Side-chain swaps in a minibinder against a Uma2 family endonuclease

The target was a Uma2 family endonuclease (restriction endonuclease fold) from Micromonospora.

Target sequence: MTPSPTLGHQDIASLLWLWLRAHAPEHLRATQAVGVALDAKNTRQPDVLLRRADVRADRSLLQPEDVVLAVEVVSPGTRRIDRFAKPAEYAAAGIPFYWRIEQDPVHVYAYRLSDRLSLGGERQYELVADSAELIALAEPFEIKLPVAELTG

Starting minibinder, 93 residues: DKEEKIKFFKEDLANRLKFAFGGGEDEEENLEKANFFVEEFRKTGDARKAFEAVYDKYSDDDDDEEKEDFIDLLEEKYKKADGNDGIFDILLQ

Structure prediction before any mutation:
């Protein structure tokens, strides 16, 4: 059983959703609280995600091809094994981008799918940027996110 | 070819450990953890003990259940990796 998110965790996730909603191009949409069916038996609910805007509003579950970015806000109680199992699952499903957000201080780690497979022939992420101050990226869209936006 | 396989293994392990223990863009620092695994593994030939040593050195917690899960996952991952049959044997040669 996963511990309930802290107020800090919820604030970070909500502020990121707000920022992405305000800055993403019209073909992308920030979403919270919706699961992604990674395969027939494995569903995960990222803390925040960026999806295709044209997904029908009557859907309650997303497919991996609908998702451009998955974001996990790491809580103090998050087990170490979960820190690499979740990104591995998202990568295997083909989700192009993944962010991990640590707390205290807030630090964003931005990843993209690598051109290079893992030793077992599996898709994997590679780190493209990390910062506690400013995340500047060209993909999935032009992003200049002051990390202070996530703290209030 | 042997050296190439060892290099690929170290890079692959370093990437996984980056997710587990946190790491930035410094690839040399990230490779230190994988190098430590190889050093420990060559002492005993025991992958589980080597992964345990990595966890003990780089983890800042002391959770026996989490440590065991870490060891189980990584041992299983490299025991059966496609295109890497016998990496543990290769490391001992």
């Amino acid at each position: 059983m996963t511990p309930s998110p802290t107020l800090g965790h919820q604030d970070i996730a909500s502020l990121l959703w707000l920022w992405l909603r305000a800055h993403a191009p019209e073909h992308l949409r920030a979403t919270q609280a919706v699961g992604v069916a990674l395969d027939a038996k494995n569903t995960r609910q990222p803390d925040v995600l960026l999806r295709r805007a044209d997904v029908r509003a009557d859907r309650s579950l997303l497919q991996p091809e609908d998702v451009v970015l998955a974001v996990e806000v790491v809580s103090p109680g998050t087990r170490r094994i979960d820190r690499f199992a979740k990104p591995a699952e998202y990568a295997a499903a083909g989700i192009p981008f993944y962010w991990r957000i640590e707390q205290d201080p807030v630090h964003v780690y931005a990843y993209r799918l690598s051109d290079r497979l893992s030793l077992g022939g599996e898709r994997q992420y590679e780190l493209v940027a990390d910062s506690a101050e400013l995340i500047a990226l060209a993909e999935p869209f032009e992003i200049k996110l002051p990390v202070a936006e996530l703290t209030g | 070819d042997k050296e190439e396989k060892i290099k690929f293994f170290k890079e692959d392990l370093a990437n996984r450990l980056k997710f587990a223990f946190g790491g930035g863009e410094d690839e040399e620092e990230n490779l230190e953890k994988a190098n430590f695994f190889v050093e420990e593994f060559r002492k005993t030939g025991d992958a589980r003990k080597a992964f345990e040593a990595v966890y003990d050195k780089y983890s800042d917690d002391d959770d026996d259940e989490e440590k065991e899960d870490f060891i189980d996952l990584l041992e299983e991952k490299y025991k059966k990796a496609d295109g890497n049959d016998g990496i543990f044997d290769i490391l001992l040669q």

All structures and binding effects described here were computed, not measured.

In step 1, the starting design served as the reference, meaning the best design so far, and received the swaps E11D and D60L. Predicted affinity decreased. Binder E11, in helix 1, had formed a salt bridge with target R116, and binder D60, in a loop, another with target R80. The variant could not be placed reliably on the target. Shortening one acidic side chain and removing the other charge may each have contributed, and neither swap was kept.

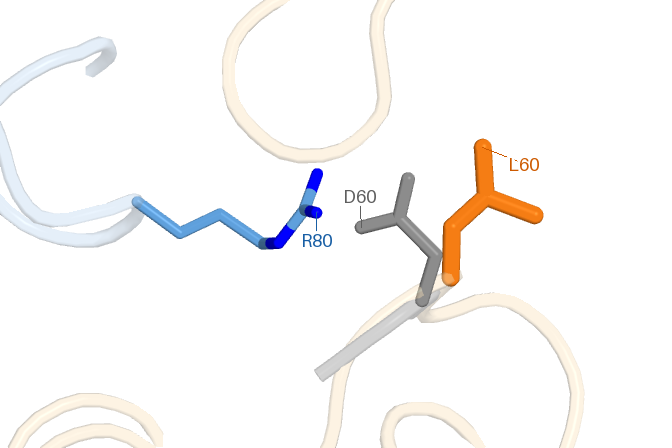
Binder swap D60L near target R80, with the old side chain in gray, the new one in orange and the target in blue. Here and below, any dashes link polar atoms that lie close in one sampled model; the discussion ignores those that don't recur across predictions.

Step 2 combined F9Y in helix 1 with D82S in helix 4 and left predicted affinity about the same. Binder Y9 lay against target L119 as F9 had, suggesting room for the added hydroxyl. Binder D82 had only grazed target L119 and G120, and S82 made no lasting contact. Around target F84, packing shifted from binder F19 and A20 to R16 and K77. The reference was unchanged.

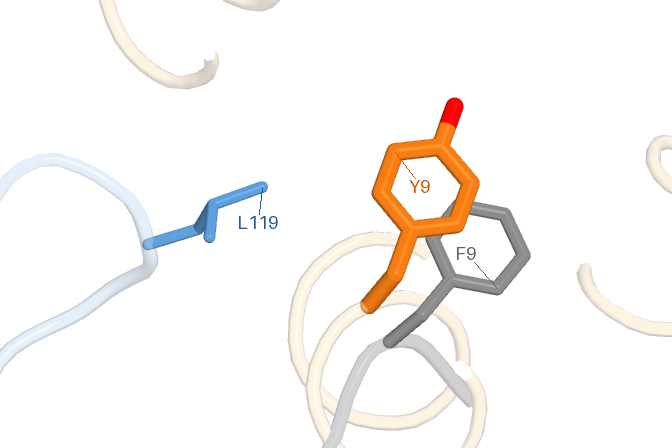
Binder swap F9Y beside target L119.

Step 3 introduced F9Q alone, which was predicted to weaken binding greatly. No dependable model of the complex emerged, and the swap was dropped. Given the tolerance for tyrosine, target L119 appeared to prefer an aromatic ring here to a flexible, polar amide.

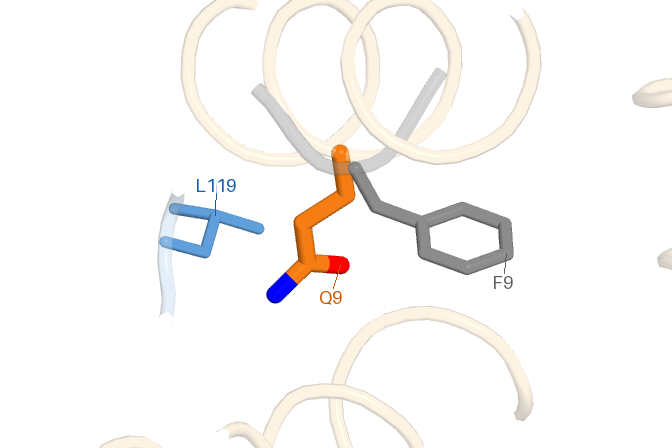
Binder swap F9Q beside target L119.

In step 4, E11M and F21I, both in helix 1, were predicted to destabilize the complex severely. The pair removed the charge facing target R116 and the ring that had rested against target R80. Arginine can pair with acids and stack on aromatic rings, so either loss could have mattered, but the variant's binding mode was uncertain. The starting design remained the reference.

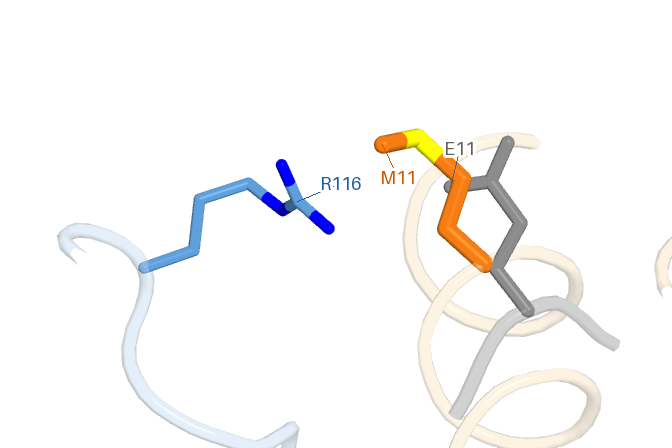
Binder swap E11M with target R116.

Step 5 paired E11R with D12I, and predicted affinity decreased sharply. Binder D12 had contacted target S118 and L119 and formed a hydrogen bond to the L119 backbone, which an isoleucine side chain cannot do. Binder R11 would also bring a positive charge toward target R116. These explanations remained inferences because the variant had no reliable placement, and it was set aside.

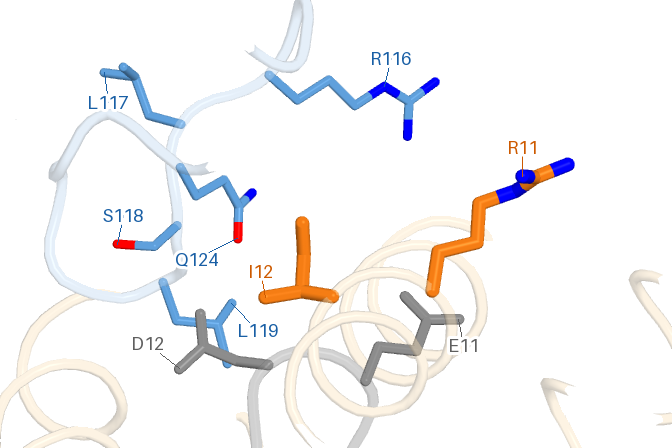
Binder swaps D12I and E11R with target R116, L117, S118, L119 and Q124.

In step 6, R16I and D89S were predicted to strengthen binding. Binder R16, in helix 1, had formed a salt bridge with target E122, whereas I16 packed against target F84. Binder F70 gained contact with target I81, while binder A20 and L74 lost theirs with target F84, and binder K77 lost its bridge to target E122. Position 89, in helix 5, had no persistent target contact before or after. Hydrophobic packing by I16 was therefore the likelier cause, although it was not tested alone. This variant became the reference.

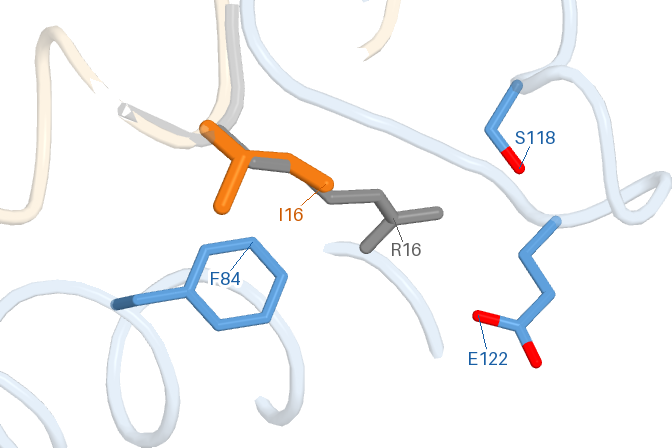
Binder swap R16I with target F84, S118 and E122.

Step 7, F19I in helix 1, was expected to hurt binding. Binder F19 had nestled among target F84, P87, Y98 and Y111, of which I19 reached only F84 and Y111. Binder Y55 also lost contact with target R80. The shorter, branched side chain probably filled this largely aromatic site less well, and F19 was retained.

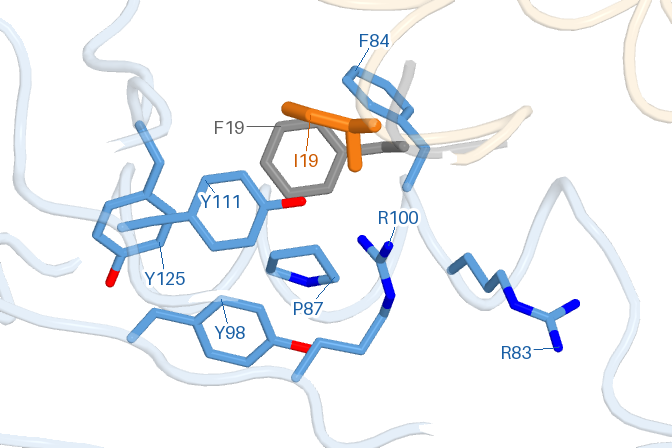
Binder swap F19I among target residues including F84, P87, Y98 and Y111.

With F21K and E66L in step 8, predicted affinity fell steeply. Binder F21 had leaned on target R80, while binder E66, in helix 4, had touched target R79 and R80 and hydrogen-bonded to the R80 backbone. The new contacts could not be assigned with confidence, but adding a positive charge and removing a negative one plausibly suited these arginines poorly. Both swaps were discarded.

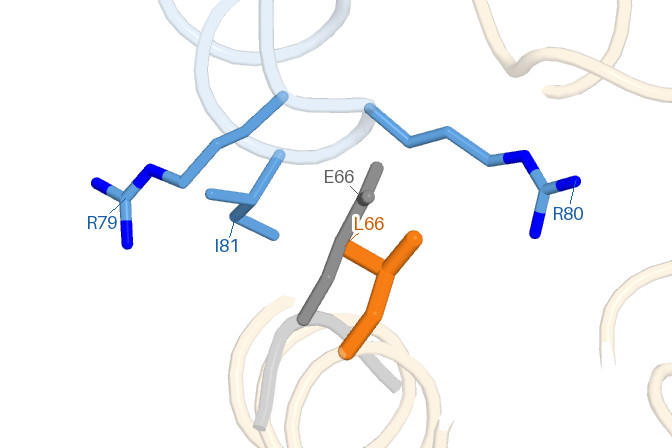
Binder swap E66L with target R79, R80 and I81.

Step 9 tested E11M by itself, and the swap was predicted to weaken binding. Binder M11 still lay against target R116 but could not form the salt bridge. Nonpolar contact thus seemed an inadequate substitute for charge pairing, and the reference kept E11.

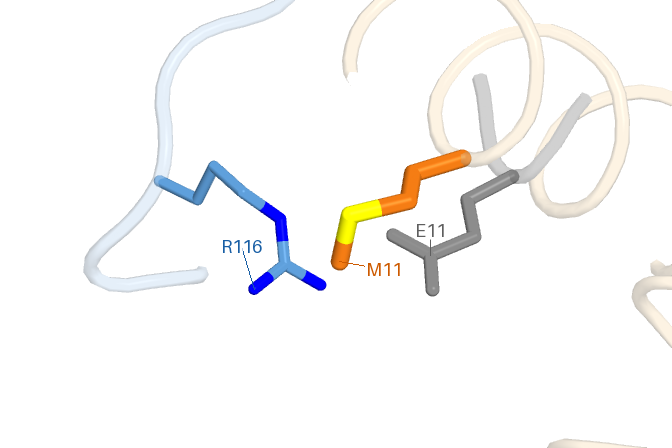
Binder swap E11M next to target R116.

Step 10 brought together F19Y and E65Y, which were expected to hurt binding considerably. The first added a hydroxyl to the ring near target F84, P87, Y98 and Y111. The second replaced a helix 4 glutamate that had no regular contact with the target. The modelled complex was too uncertain for its contacts to explain the decline, and the reference stood.

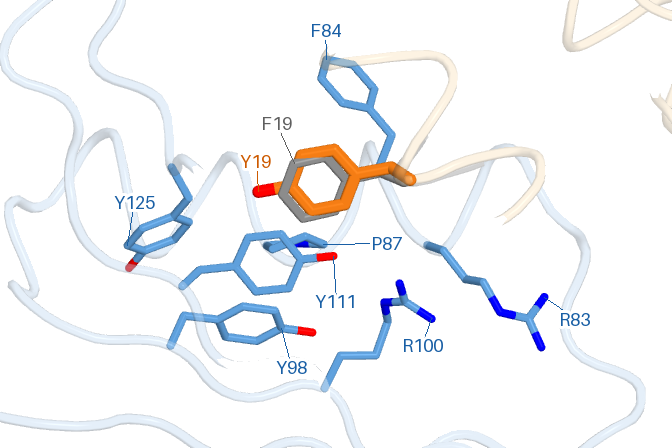
Binder swap F19Y among target residues including F84, P87, Y98 and Y111.

In step 11, F19Y was joined by E66N, giving a large decrease in predicted affinity. Again no trustworthy arrangement was obtained. Asparagine is neutral and shorter than glutamate, so it may have failed to replace binder E66 alongside target R79 and R80, though its effect could not be separated from that of Y19. Neither swap was carried forward.

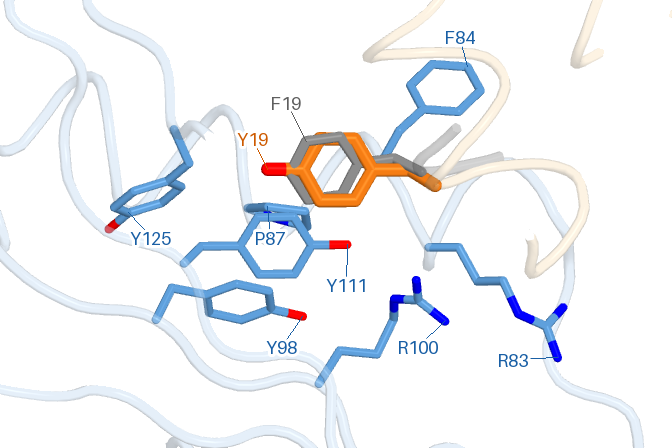
Binder swap F19Y with nearby target residues, including R83, F84, P87 and Y111.

The step 12 swaps, F8H and D12L, were predicted to destabilize the complex strongly. In the reference, binder F8 in helix 1 packed against target S118 and L119, and binder D12 hydrogen-bonded to the backbone of that leucine. The pair made the packing residue more polar and the hydrogen-bonding residue nonpolar, a likely mismatch for this target loop. The variant lacked a well-defined binding mode and was not adopted.

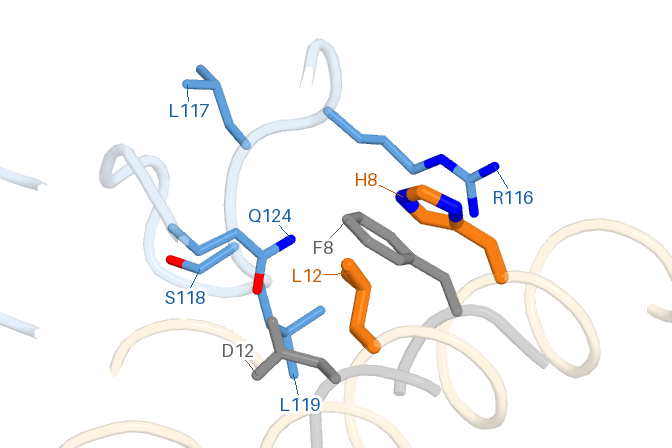
Binder swaps D12L and F8H with target R116, L117, S118, L119 and Q124.

Step 13 made the swaps D12Y and L73F, and predicted affinity dropped markedly. Besides removing the aspartate that bonded to the target L119 backbone, it enlarged binder L73, which had reached from helix 4 to target I81 and F84. A lost hydrogen bond or crowding could have been responsible, but the model was too unreliable to tell. The reference stayed as it was.

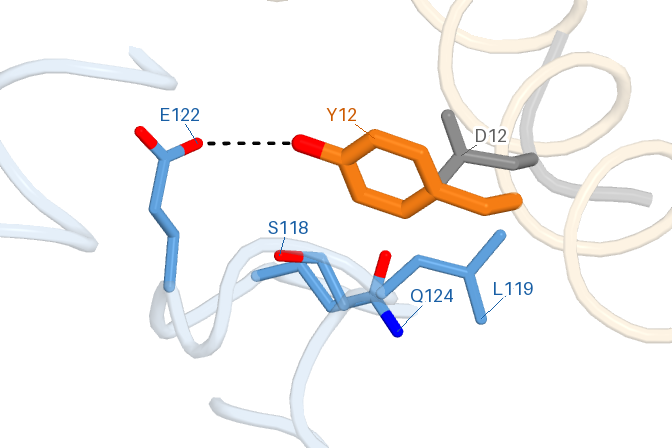
Binder swap D12Y with target S118, L119, E122 and Q124.

In step 14, F19Y and L73I were predicted to leave binding essentially unchanged. Binder Y19 kept target F84, P87 and Y111 and exchanged Y98 for R83, while binder I73 kept target I81 but lost F84. Binder A20, D69 and L74 gained packing against target R80, R79 and I81, respectively. Binder E25 no longer sat near the like charge of target D130, and binder Y55 left target R80. Tyrosine could therefore be accommodated at position 19, at least alongside I73, which cast suspicion on its partners in steps 10 and 11. The reference was retained.

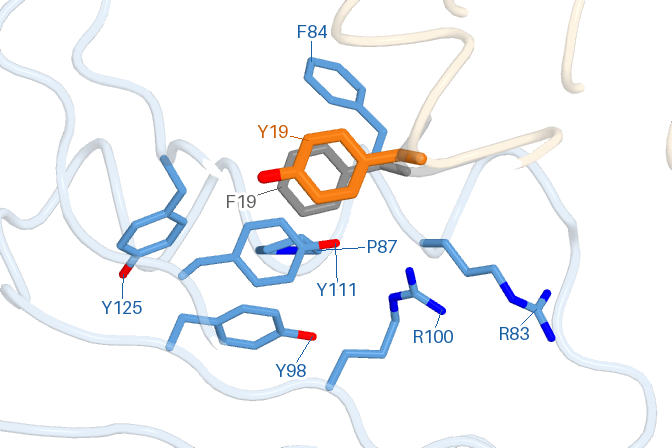
Binder swap F19Y with target residues including R83, F84, P87, Y98 and Y111.

Step 15 combined F19H with F70H and was predicted to weaken binding substantially. Binder F19 had occupied the site around target P87 and Y111, and binder F70, in helix 4, had rested on target I81. Histidine is smaller and more polar than phenylalanine and probably matched these hydrophobic surfaces less well. The variant could not be positioned with confidence and was dropped.

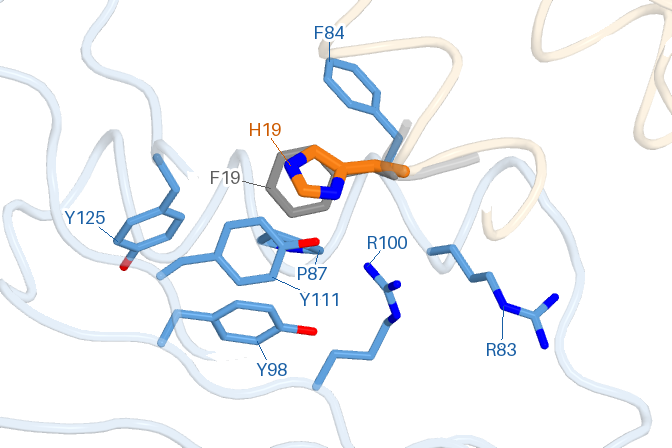
Binder swap F19H, laid onto the earlier design's pose, with target residues including F84, P87, Y98 and Y111.

Step 16 introduced K18Q in helix 1, and predicted affinity increased greatly. Binder K18 had lain against target L127, whereas Q18 packed against target Y111 and formed a hydrogen bond with it. The gain came even though binder N15 lost its hydrogen bond to target Q124. As the only swap, K18Q accounted for the change, perhaps because a neutral amide can bond to tyrosine without the cost of partly burying a charge. The variant became the new reference.

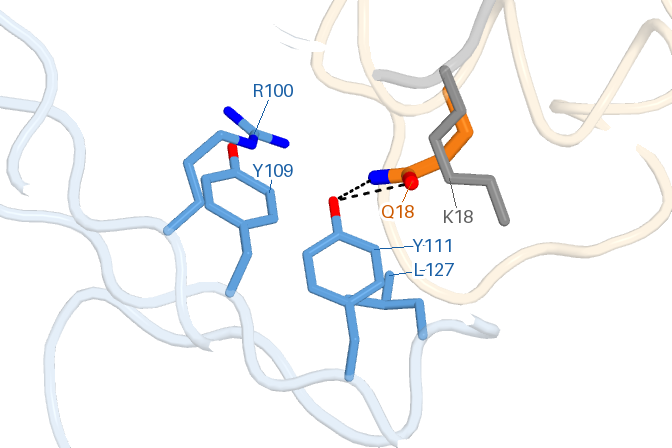
Binder swap K18Q with target R100, Y109, Y111 and L127.

In step 17, A20L in helix 1 and A81V in helix 4 were predicted to stabilize the complex. Binder L20 preserved the backbone hydrogen bond to target R80 and added packing against target R80, I81 and F84. Binder V81 touched target L119, as the alanine had. Elsewhere, binder Q18, D69 and K77 gained contact with target L127, I81 and F84, respectively. Binder Y55 and E66 stopped packing against target R80, and binder E25 lost a hydrogen bond to the target D130 backbone. Larger nonpolar side chains probably filled space left by the alanines, although neither swap was isolated. Both entered the reference.

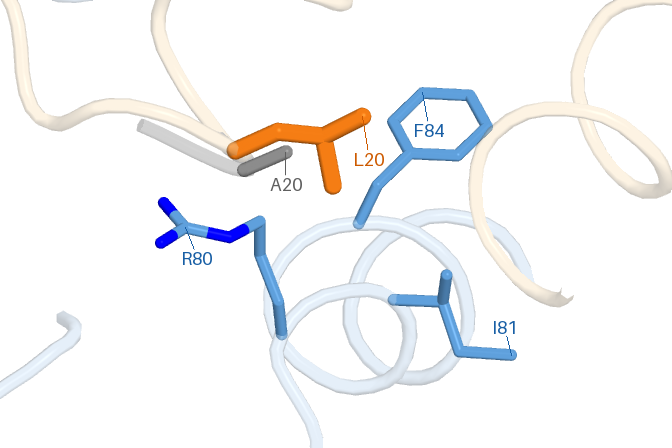
Binder swap A20L with target R80, I81 and F84.

Step 18 paired F9E with L73V, and predicted affinity decreased greatly. Binder E9 still touched target L119 and binder V73 still touched target I81, but binder F8, F19 and L20 lost packing against target S118, R83 and R80, respectively. A charge against leucine and a shorter side chain against isoleucine may have loosened the interface, the former consistent with the result for F9Q. Neither swap was kept.

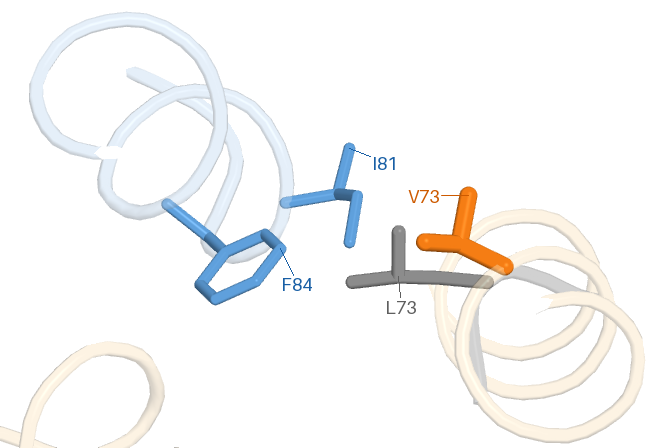
Binder swap L73V with target I81 and F84.

The best design overall was that of step 17, which carried R16I, K18Q, A20L, A81V and D89S. Its predicted affinity was far higher than that of the starting design, and its interface was modelled with confidence.

Final sequence: DKEEKIKFFKEDLANILQFLFGGGEDEEENLEKANFFVEEFRKTGDARKAFEAVYDKYSDDDDDEEKEDFIDLLEEKYKKVDGNDGIFSILLQ

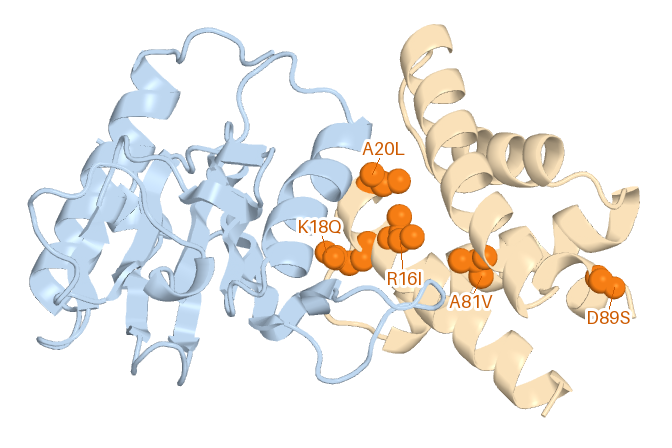
The whole final complex, with the target in pale blue, the binder in pale orange and the side chains that differ from the start as orange spheres.

Taken together, the predictions favored hydrophobic coverage of two regions of the target. The surface formed by target I81, F84, P87 and Y111 suited aliphatic side chains at binder positions 16, 20 and 73 and a large aromatic ring at 19, with glutamine at 18 hydrogen-bonding to target Y111. Target L119 was covered by binder F8, F9, Y78 and V81, with phenylalanine or tyrosine acceptable at position 9. Around these regions, the favored designs kept binder E11 paired with target R116, binder D12 bonded to the target L119 backbone, and binder F21, D61, E66 and D69 beside target R79 and R80.

Single swaps predicted to weaken binding argued against glutamine at binder position 9, loss of the charge at 11 and loss of the ring at 19. Less directly, since the evidence came from paired swaps, the predictions also disfavored replacing binder D12, F21 or E66 and putting histidine in place of the interface phenylalanines.